The target was a phage portal protein from Bacillaceae.

Target sequence: MGLAEELRLLAAQTQEAMQPVQLIEGSVRSISPLVIRLASNSKLDIPGDLFTIPKRLRQSGDDPLQVGDNVMAASFTGGQSFYIMDKI

Starting nanobody, numbered sequentially along the chain: QVQLVESGGGPVEAGGSLRLSCAASGRGVSRYHKAWFRQAPGKEREFLSVLYGGSGSPSIADSVKGRFTMSRDPAKITVYLQMNGLKPEDTAVYYCAAGLNVNILELPPPDQYQDWGQGTQVTVSS

The predicted pose of the binder on its target:
């Protein structure tokens, strides 16, 4: 294994250990309670309490989420927590 | 590493109900994501539901949504699978599984769960 290959492996392992943020599309399936279906998982609805929602998109906000809305979410902590970035 | 023990299986007539329990123990067990799977004879294990460690609500597979529900006790160490409207095709061994690093971005395959119970048999007669 050459030096370049060793450096690529180390970099990949370091990035994996950092659990990098990923962007993923989703759709709002329900509001009460909030339920999101992520594009990466077409077979399972995800409970809304795993998502942090900016004030603007909350029910009291200027542009509240509605059923059928498409959203972009940031996924972090190795795909275990999410932030709704905006409607798309 | 958590220990999981299922109970509550048995014979039941079609249309009936059963409640399965999974007693969990071990360090940090309340933070583990806990799931129910089943395996019918000659088939692969089928995902049914999961309660994520940070959520109060389960995710339920579409195939059993409306008939099965999942819950946990206030201490978050025992999870339950309530099965209503049982059909002969629900006959299977039901397994409880636990994992700490289950990726929510995809339907979690069985290999993302580190610890498994022994299973409990459910047999639905017509």
């Amino acid at each position: 294994m050459g030096l370049a290959e060793e450096l690529r492996l180390l970099a990949a392992q370091t990035q994996e250990a950092m659990q990098p943020v990923q962007l993923i599309e989703g759709s709002v399936r329900s509001i009460s309670p909030l339920v999101i279906r992520l594009a990466s998982n077409s077979k399972l609805d995800i409970p809304g309490d795993l998502f942090t929602i900016p004030k603007r998109l909350r029910q009291s906000g200027d542009d509240p989420l509605q059923v059928g809305d498409n959203v972009m979410a940031a996924s972090f902590t190795g795909g275990q927590s999410f932030y709704i970035m905006d409607k798309i | 590493q958590v220990q999981l023990v299922e109970s509550g299986g048995g014979p039941v007539e079609a249309g009936g109900s059963l409640r399965l329990s999974c007693a969990a123990s071990g360090r940090g067990v309340s933070r583990y994501h806990k799931a129910w799977f089943r395996q019918a004879p000659g088939k692969e294990r089928e995902f049914l539901s999961v309660l994520y460690g940070g959520s109060g609500s389960p995710s339920i597979a579409d195939s059993v949504k409306g008939r099965f529900t999942m819950s946990r006790d206030p201490a978050k160490i025992t999870v339950y699978l309530q099965m209503n409207g049982l059909k002969p095709e629900d006959t299977a061994v039901y397994y409880c599984a636990a994992g700490l690093n289950v990726n929510i971005l995809e339907l979690p395959p069985p290999d993302q769960y580190q610890d498994w119970g022994q299973g409990t048999q459910v047999t639905v007669s017509s």

All structures and effects below came from computational prediction, and none was confirmed by experiment.

## Mutant 1: L100G/N103T

In the starting design, the initial reference, CDR3 residue L100 grazed the target's Q80, and N103 its G78 and G79. Swapping both was predicted to impair binding. No reliable pose emerged; glycine may have loosened the loop, though either swap could have been responsible.

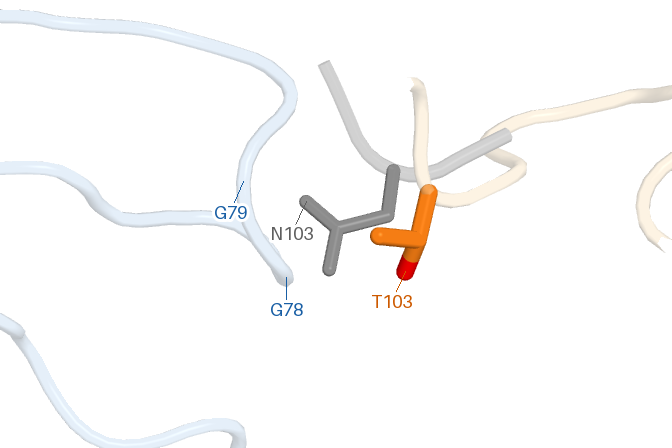
N103T overlaid on the reference pose near G78 and G79, with the old side chain gray, the new orange and target residues blue. Each close-up shows one of several predicted models, with close polar atoms joined by dashes; the text goes by what most predictions agree on, which may be fewer bonds.

## Mutant 2: N101D/P108G

N101 and P108, both in CDR3, lay lightly against the target's Q80 and L44, respectively. This pair was predicted to be harmful. The mutant could not be placed with confidence, perhaps because of the added charge or the loss of proline's rigidity.

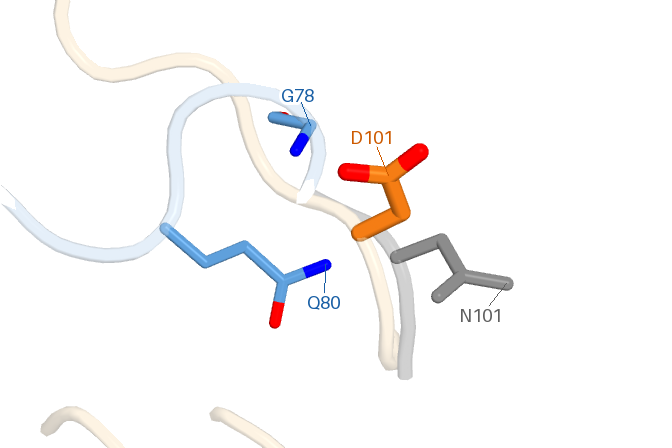
N101D overlaid on the reference pose near target G78 and Q80.

## Mutant 3: S57P/P58S

These swaps shifted a proline within CDR2, where S57 packed against the target's P47 and P58 only brushed it. Binding was predicted to suffer, and the pose became uncertain. Proline restricts the backbone, so moving it may have reshaped the loop.

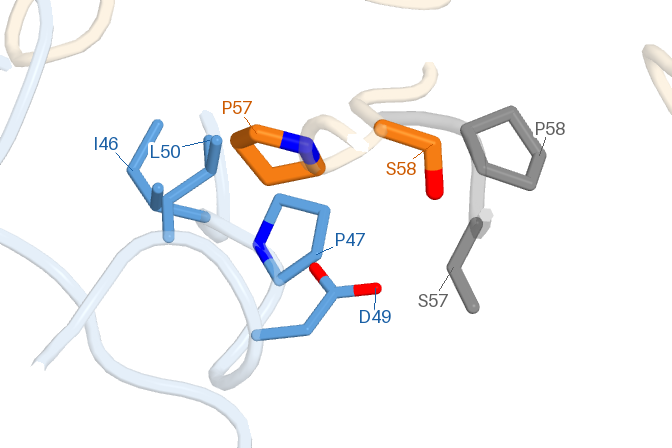
S57P/P58S overlaid on the reference pose near target P47, D49 and L50.

## Mutant 4: S59P/L107T

S59 in CDR2 and L107 in CDR3 both rested on the target's L44, and S59 also hydrogen-bonded to the backbone of its D45. Replacing them was predicted to impair binding. No dependable pose remained, plausibly because proline lacks serine's hydroxyl and threonine offers less nonpolar surface than leucine.

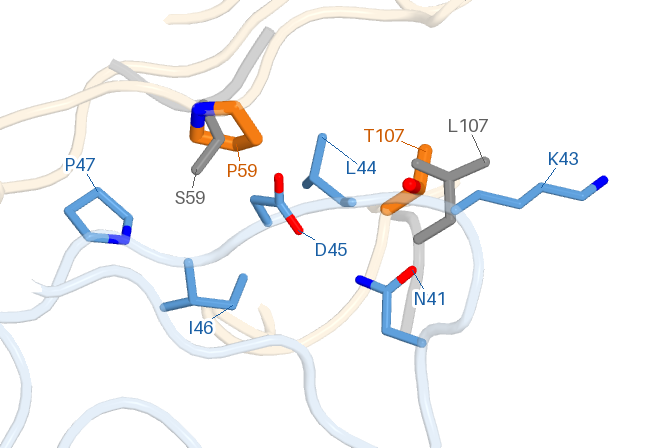
S59P/L107T overlaid on the reference pose near target L44 and D45.

## Mutant 5: G56E/N103L

The backbone of CDR2 residue G56 hydrogen-bonded to the target's D49, while N103 skimmed its G78 and G79. The mutant was predicted to be harmful and had no trustworthy pose. Glutamate may have been repelled by D49, but its effect could not be separated from leucine's.

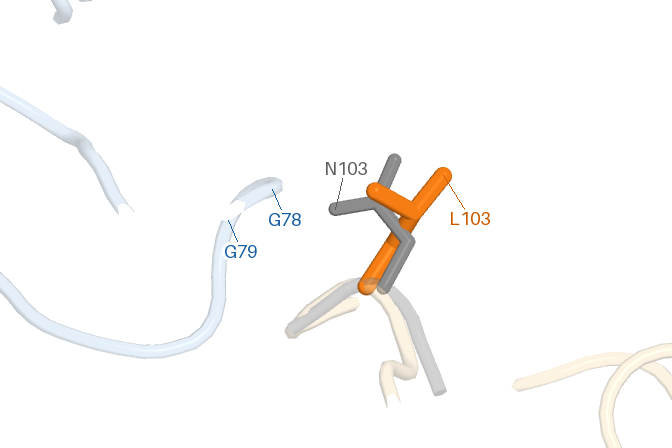
N103L overlaid on the reference pose near target G78 and G79.

## Mutant 6: I104L

I104 in CDR3 packed against the target's I46, Q80 and F82 and shared a backbone hydrogen bond with its G79. Leucine was predicted to improve binding, and this mutant became the reference.

L104 kept the I46 and G79 contacts and added a backbone hydrogen bond to target N41. The binder's V102 gained one to Q80, and its framework D62 engaged K43, although its L105 left F82. Moving the side-chain branch away from the backbone probably let the loop settle into better hydrogen-bonding geometry.

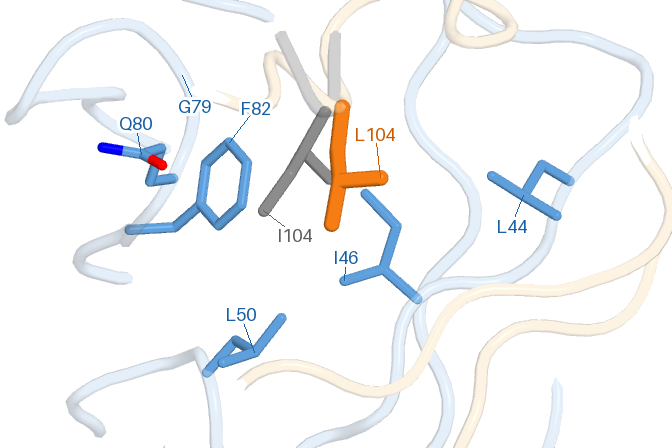
I104L among target I46, G79, Q80 and F82.

## Mutant 7: S59G/L100D

S59 still contacted the target's L44 and D45, and L100 just reached its Q80. These swaps were predicted to impair binding severely. The pose was unresolved; losing serine's hydrogen bond or putting a charge in place of leucine could each have contributed.

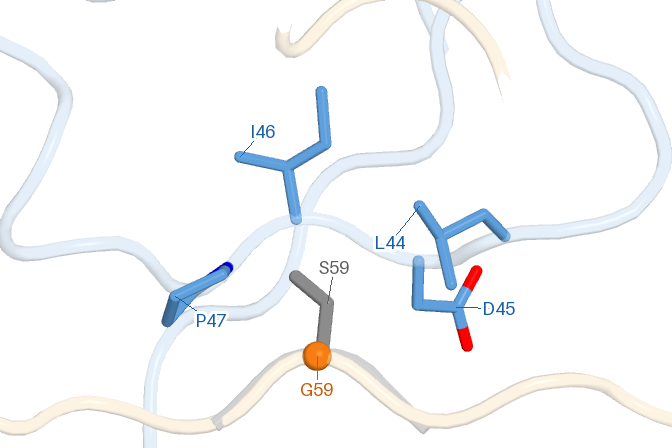
S59G overlaid on the reference pose near target L44 and D45.

## Mutant 8: S59N/N103S

Here S59, the partner of target L44 and D45, changed along with N103, which now packed on target G78. The combination was predicted to be very harmful and gave no credible pose. Serine's compact hydroxyl may have fitted especially well at 59, although it was never swapped alone.

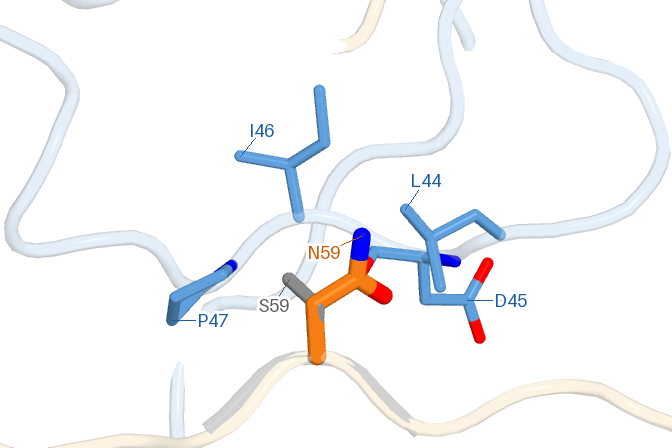
S59N overlaid on the reference pose near target L44 and D45.

## Mutant 9: S55T/V102I

S55 in CDR2 hydrogen-bonded to D49 in a target helix, and the backbone of CDR3 residue V102 to Q80 in a target strand. Enlarging both was predicted to be helpful, making this the new reference.

T55 packed against D49, which lost its hydrogen bonds to binder positions 55 and 56. I102 retained its bond to Q80, and the binder's N101 gained another. Slightly fuller side chains may have steadied the loops, but neither could be credited alone.

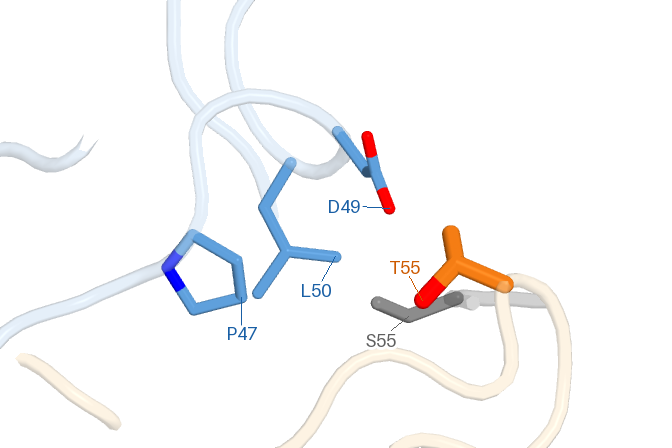
S55T beside target P47, D49 and L50.

## Mutant 10: I102N

I102 bonded to the target's Q80 through its backbone. Asparagine was predicted to impair binding sharply, leaving no reliable pose. Since valine and isoleucine both supported that bond, a branched, nonpolar side chain probably helped hold the backbone in place.

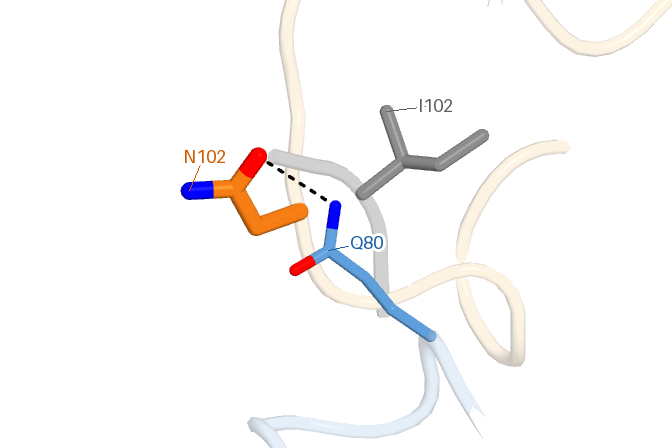
I102N near target Q80.

## Mutant 11: Y52I/N101Y

Y52 in CDR2 covered the target's P47 and L50, while N101 packed against and hydrogen-bonded to its Q80. Together the swaps were predicted to be highly harmful.

I52 reached only L50, and Y101 scarcely met Q80. The binder's G56 regained its bond to D49, but its L107 slipped off L44. Reduced packing in both loops was a likely cause.

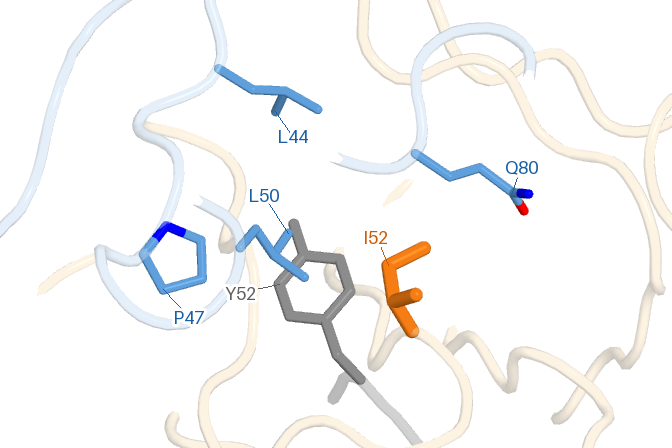
Y52I near target P47 and L50.

## Mutant 12: Y52I/L107V

The same swap of Y52, which lay over target P47 and L50, was paired with shortening L107, which rested on target L44. This was predicted to impair binding.

I52 again missed P47, and V107 left L44, merely brushing N41 and S42. Two hydrogen bonds formed elsewhere and two broke. The smaller side chains apparently could not span the same nonpolar surface.

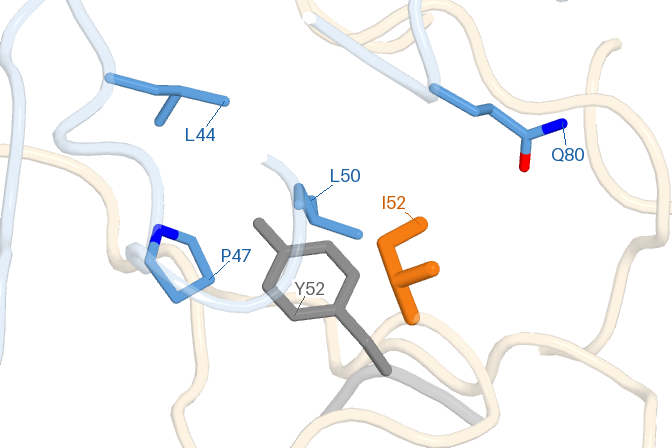
Y52I beside target L44, P47 and L50.

## Mutant 13: Y52V/L105I

Y52 contacted target P47 and L50; L105 in CDR3 packed on target I24 and bonded through its backbone to S40. The prediction was that swapping both would be harmful.

V52 kept only L50. I105 retained its contacts and added Q22, S75 and G79, yet the binder's T55, N101 and L104 each lost an interaction. Extra contacts at one position seemingly did not offset losses elsewhere.

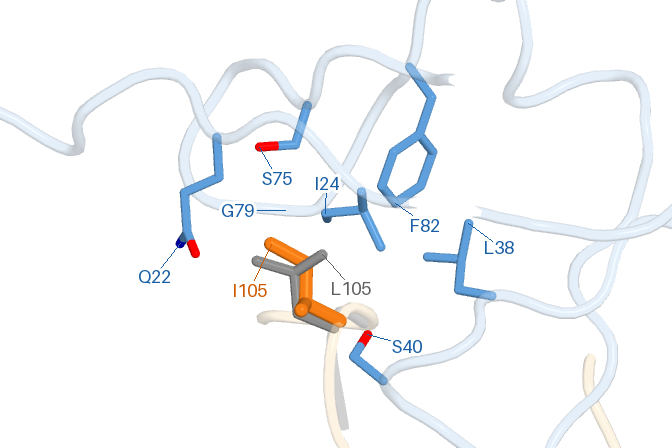
L105I among target Q22, I24, S40, S75 and G79.

## Mutant 14: L105N

This swap changed only L105, the partner of target I24 and S40. It was predicted to impair binding greatly, and no convincing pose was found. Asparagine is close to leucine in size but polar, so it probably made a poor neighbor for I24.

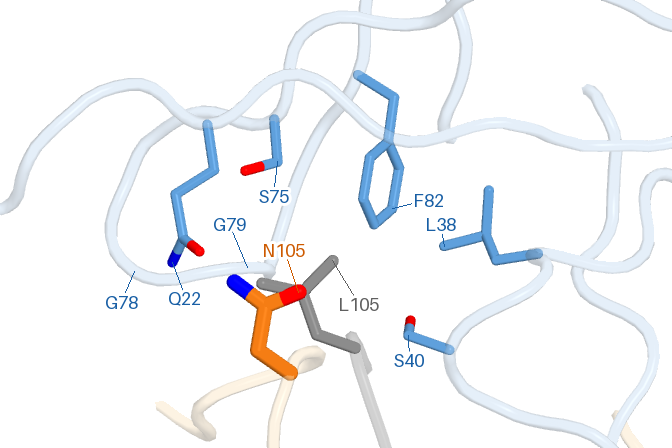
L105N overlaid on the reference pose near target S40, S75 and F82.

## Mutant 15: N101K

N101 hydrogen-bonded to and packed against the target's Q80. Lysine was predicted to be harmless but no better, so the reference stood. K101 kept the packing without the hydrogen bond, suggesting that this bond was dispensable.

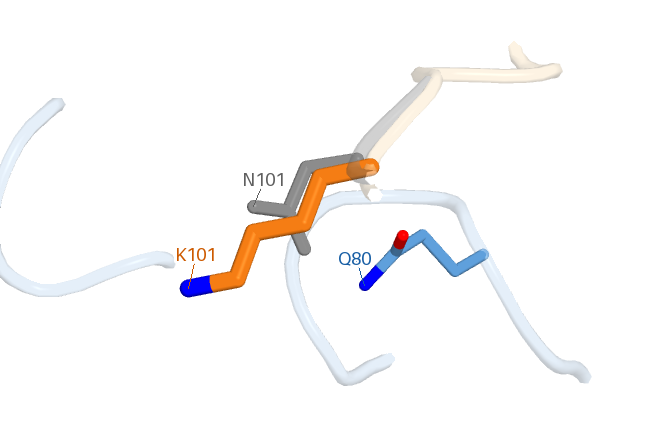
N101K beside target Q80.

## Mutant 16: S57R/L105F

S57 packed on the target's P47 and by now hydrogen-bonded to its D49, while L105 met its I24 and S40. Introducing two larger residues was predicted to be very harmful. The pose was uncertain, and crowding at either site may have outweighed any attraction between arginine and D49.

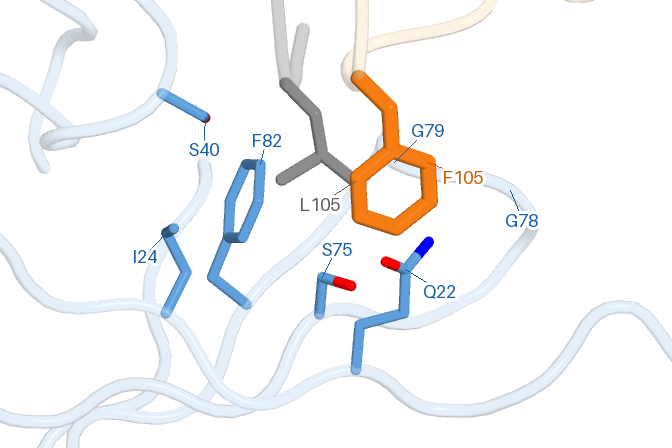
L105F overlaid on the reference pose near target I24, S40 and F82.

## Mutant 17: G99A/E106H

In CDR3, G99 had no steady target contact, and the backbone of E106 hydrogen-bonded to target N41. The pair was predicted to improve binding and was carried forward. A99 stayed clear of the target and H106 kept the same bond, so contacts did not explain the gain. A stiffer loop or the loss of a negative charge might have helped.

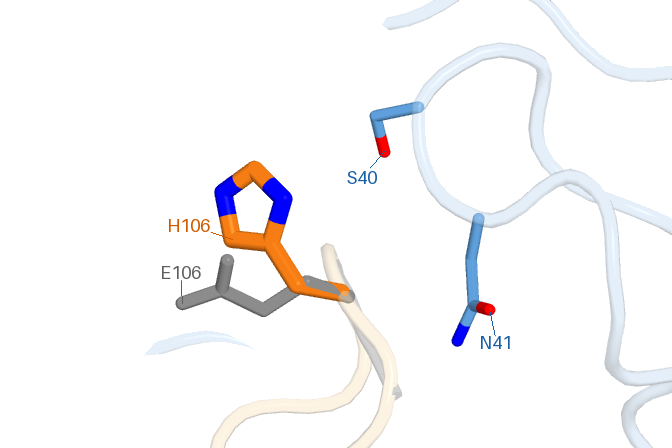
E106H beside target S40 and N41.

## Mutant 18: K34I/P58T

K34 in CDR1 made no consistent target contact, and P58 only grazed target P47. These swaps were predicted to be helpful and joined the reference. I34 and T58 left the contacts unchanged, so any benefit presumably arose within the nanobody itself.

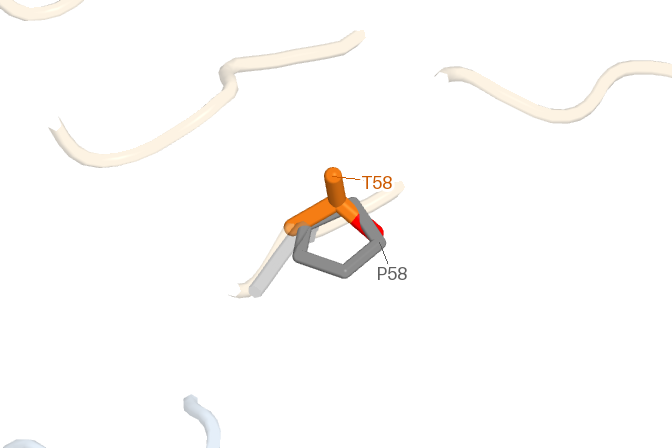
P58T, with no target residue close enough to be drawn.

## Mutant 19: L104F

L104 packed on the target's I46 and F82 and made backbone hydrogen bonds to its N41 and G79. Phenylalanine was predicted to impair binding severely.

F104 kept F82 and G79 but exchanged I46 and N41 for L50 and Q80. The binder's N101 and L105 gained packing, while its I102 lost the bond to Q80. The ring probably displaced the backbone from the arrangement leucine had allowed.

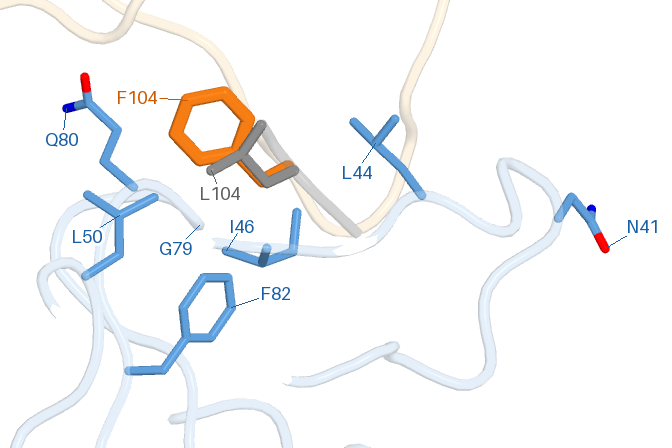
L104F among target N41, I46, L50, G79, Q80 and F82.

## What the predictions favored

The best design was mutant 18, carrying K34I/S55T/P58T/G99A/V102I/I104L/E106H. It had a confidently modelled interface and was predicted to bind far better than the start.

Final sequence: QVQLVESGGGPVEAGGSLRLSCAASGRGVSRYHIAWFRQAPGKEREFLSVLYGGTGSTSIADSVKGRFTMSRDPAKITVYLQMNGLKPEDTAVYYCAAALNINLLHLPPPDQYQDWGQGTQVTVSS

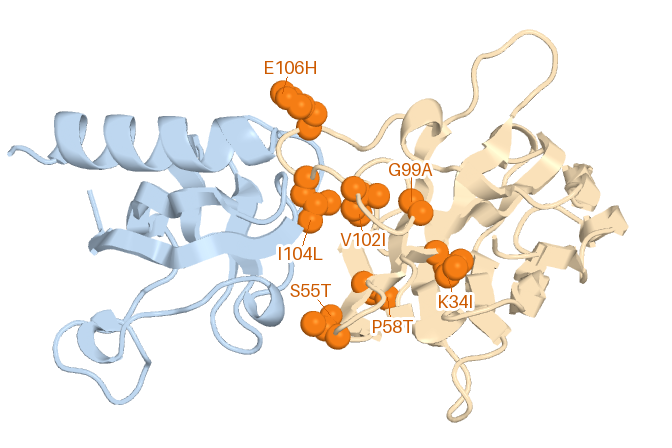
The whole final complex, with the target pale blue, the binder pale orange and side chains that differ from the start as orange spheres.

The predictions favored a CDR3 whose backbone, at positions 102 and 104 to 107, hydrogen-bonded to the target's S40, N41, G79 and Q80. Nonpolar side chains of moderate size suited this loop: isoleucine or valine at 102, and leucines at 104 against target I46 and F82, at 105 against I24, and at 107 against L44. Position 101 accepted asparagine or lysine.

In CDR2, the favored design kept Y52 over target P47 and L50, and small hydroxyl-bearing residues at 55, 57 and 59 beside target D49 and D45, though this evidence came from paired swaps. The binder's H33 hydrogen-bonded to Q80, its framework F47 packed on L44, and its D62 and K65 formed salt bridges with R37 and D45, respectively; none of these four was varied.

The clearest things to avoid were polar asparagine at binder positions 102 or 105 and an aromatic ring at 104. Paired swaps also argued against shrinking Y52 or L107 and against replacing S59.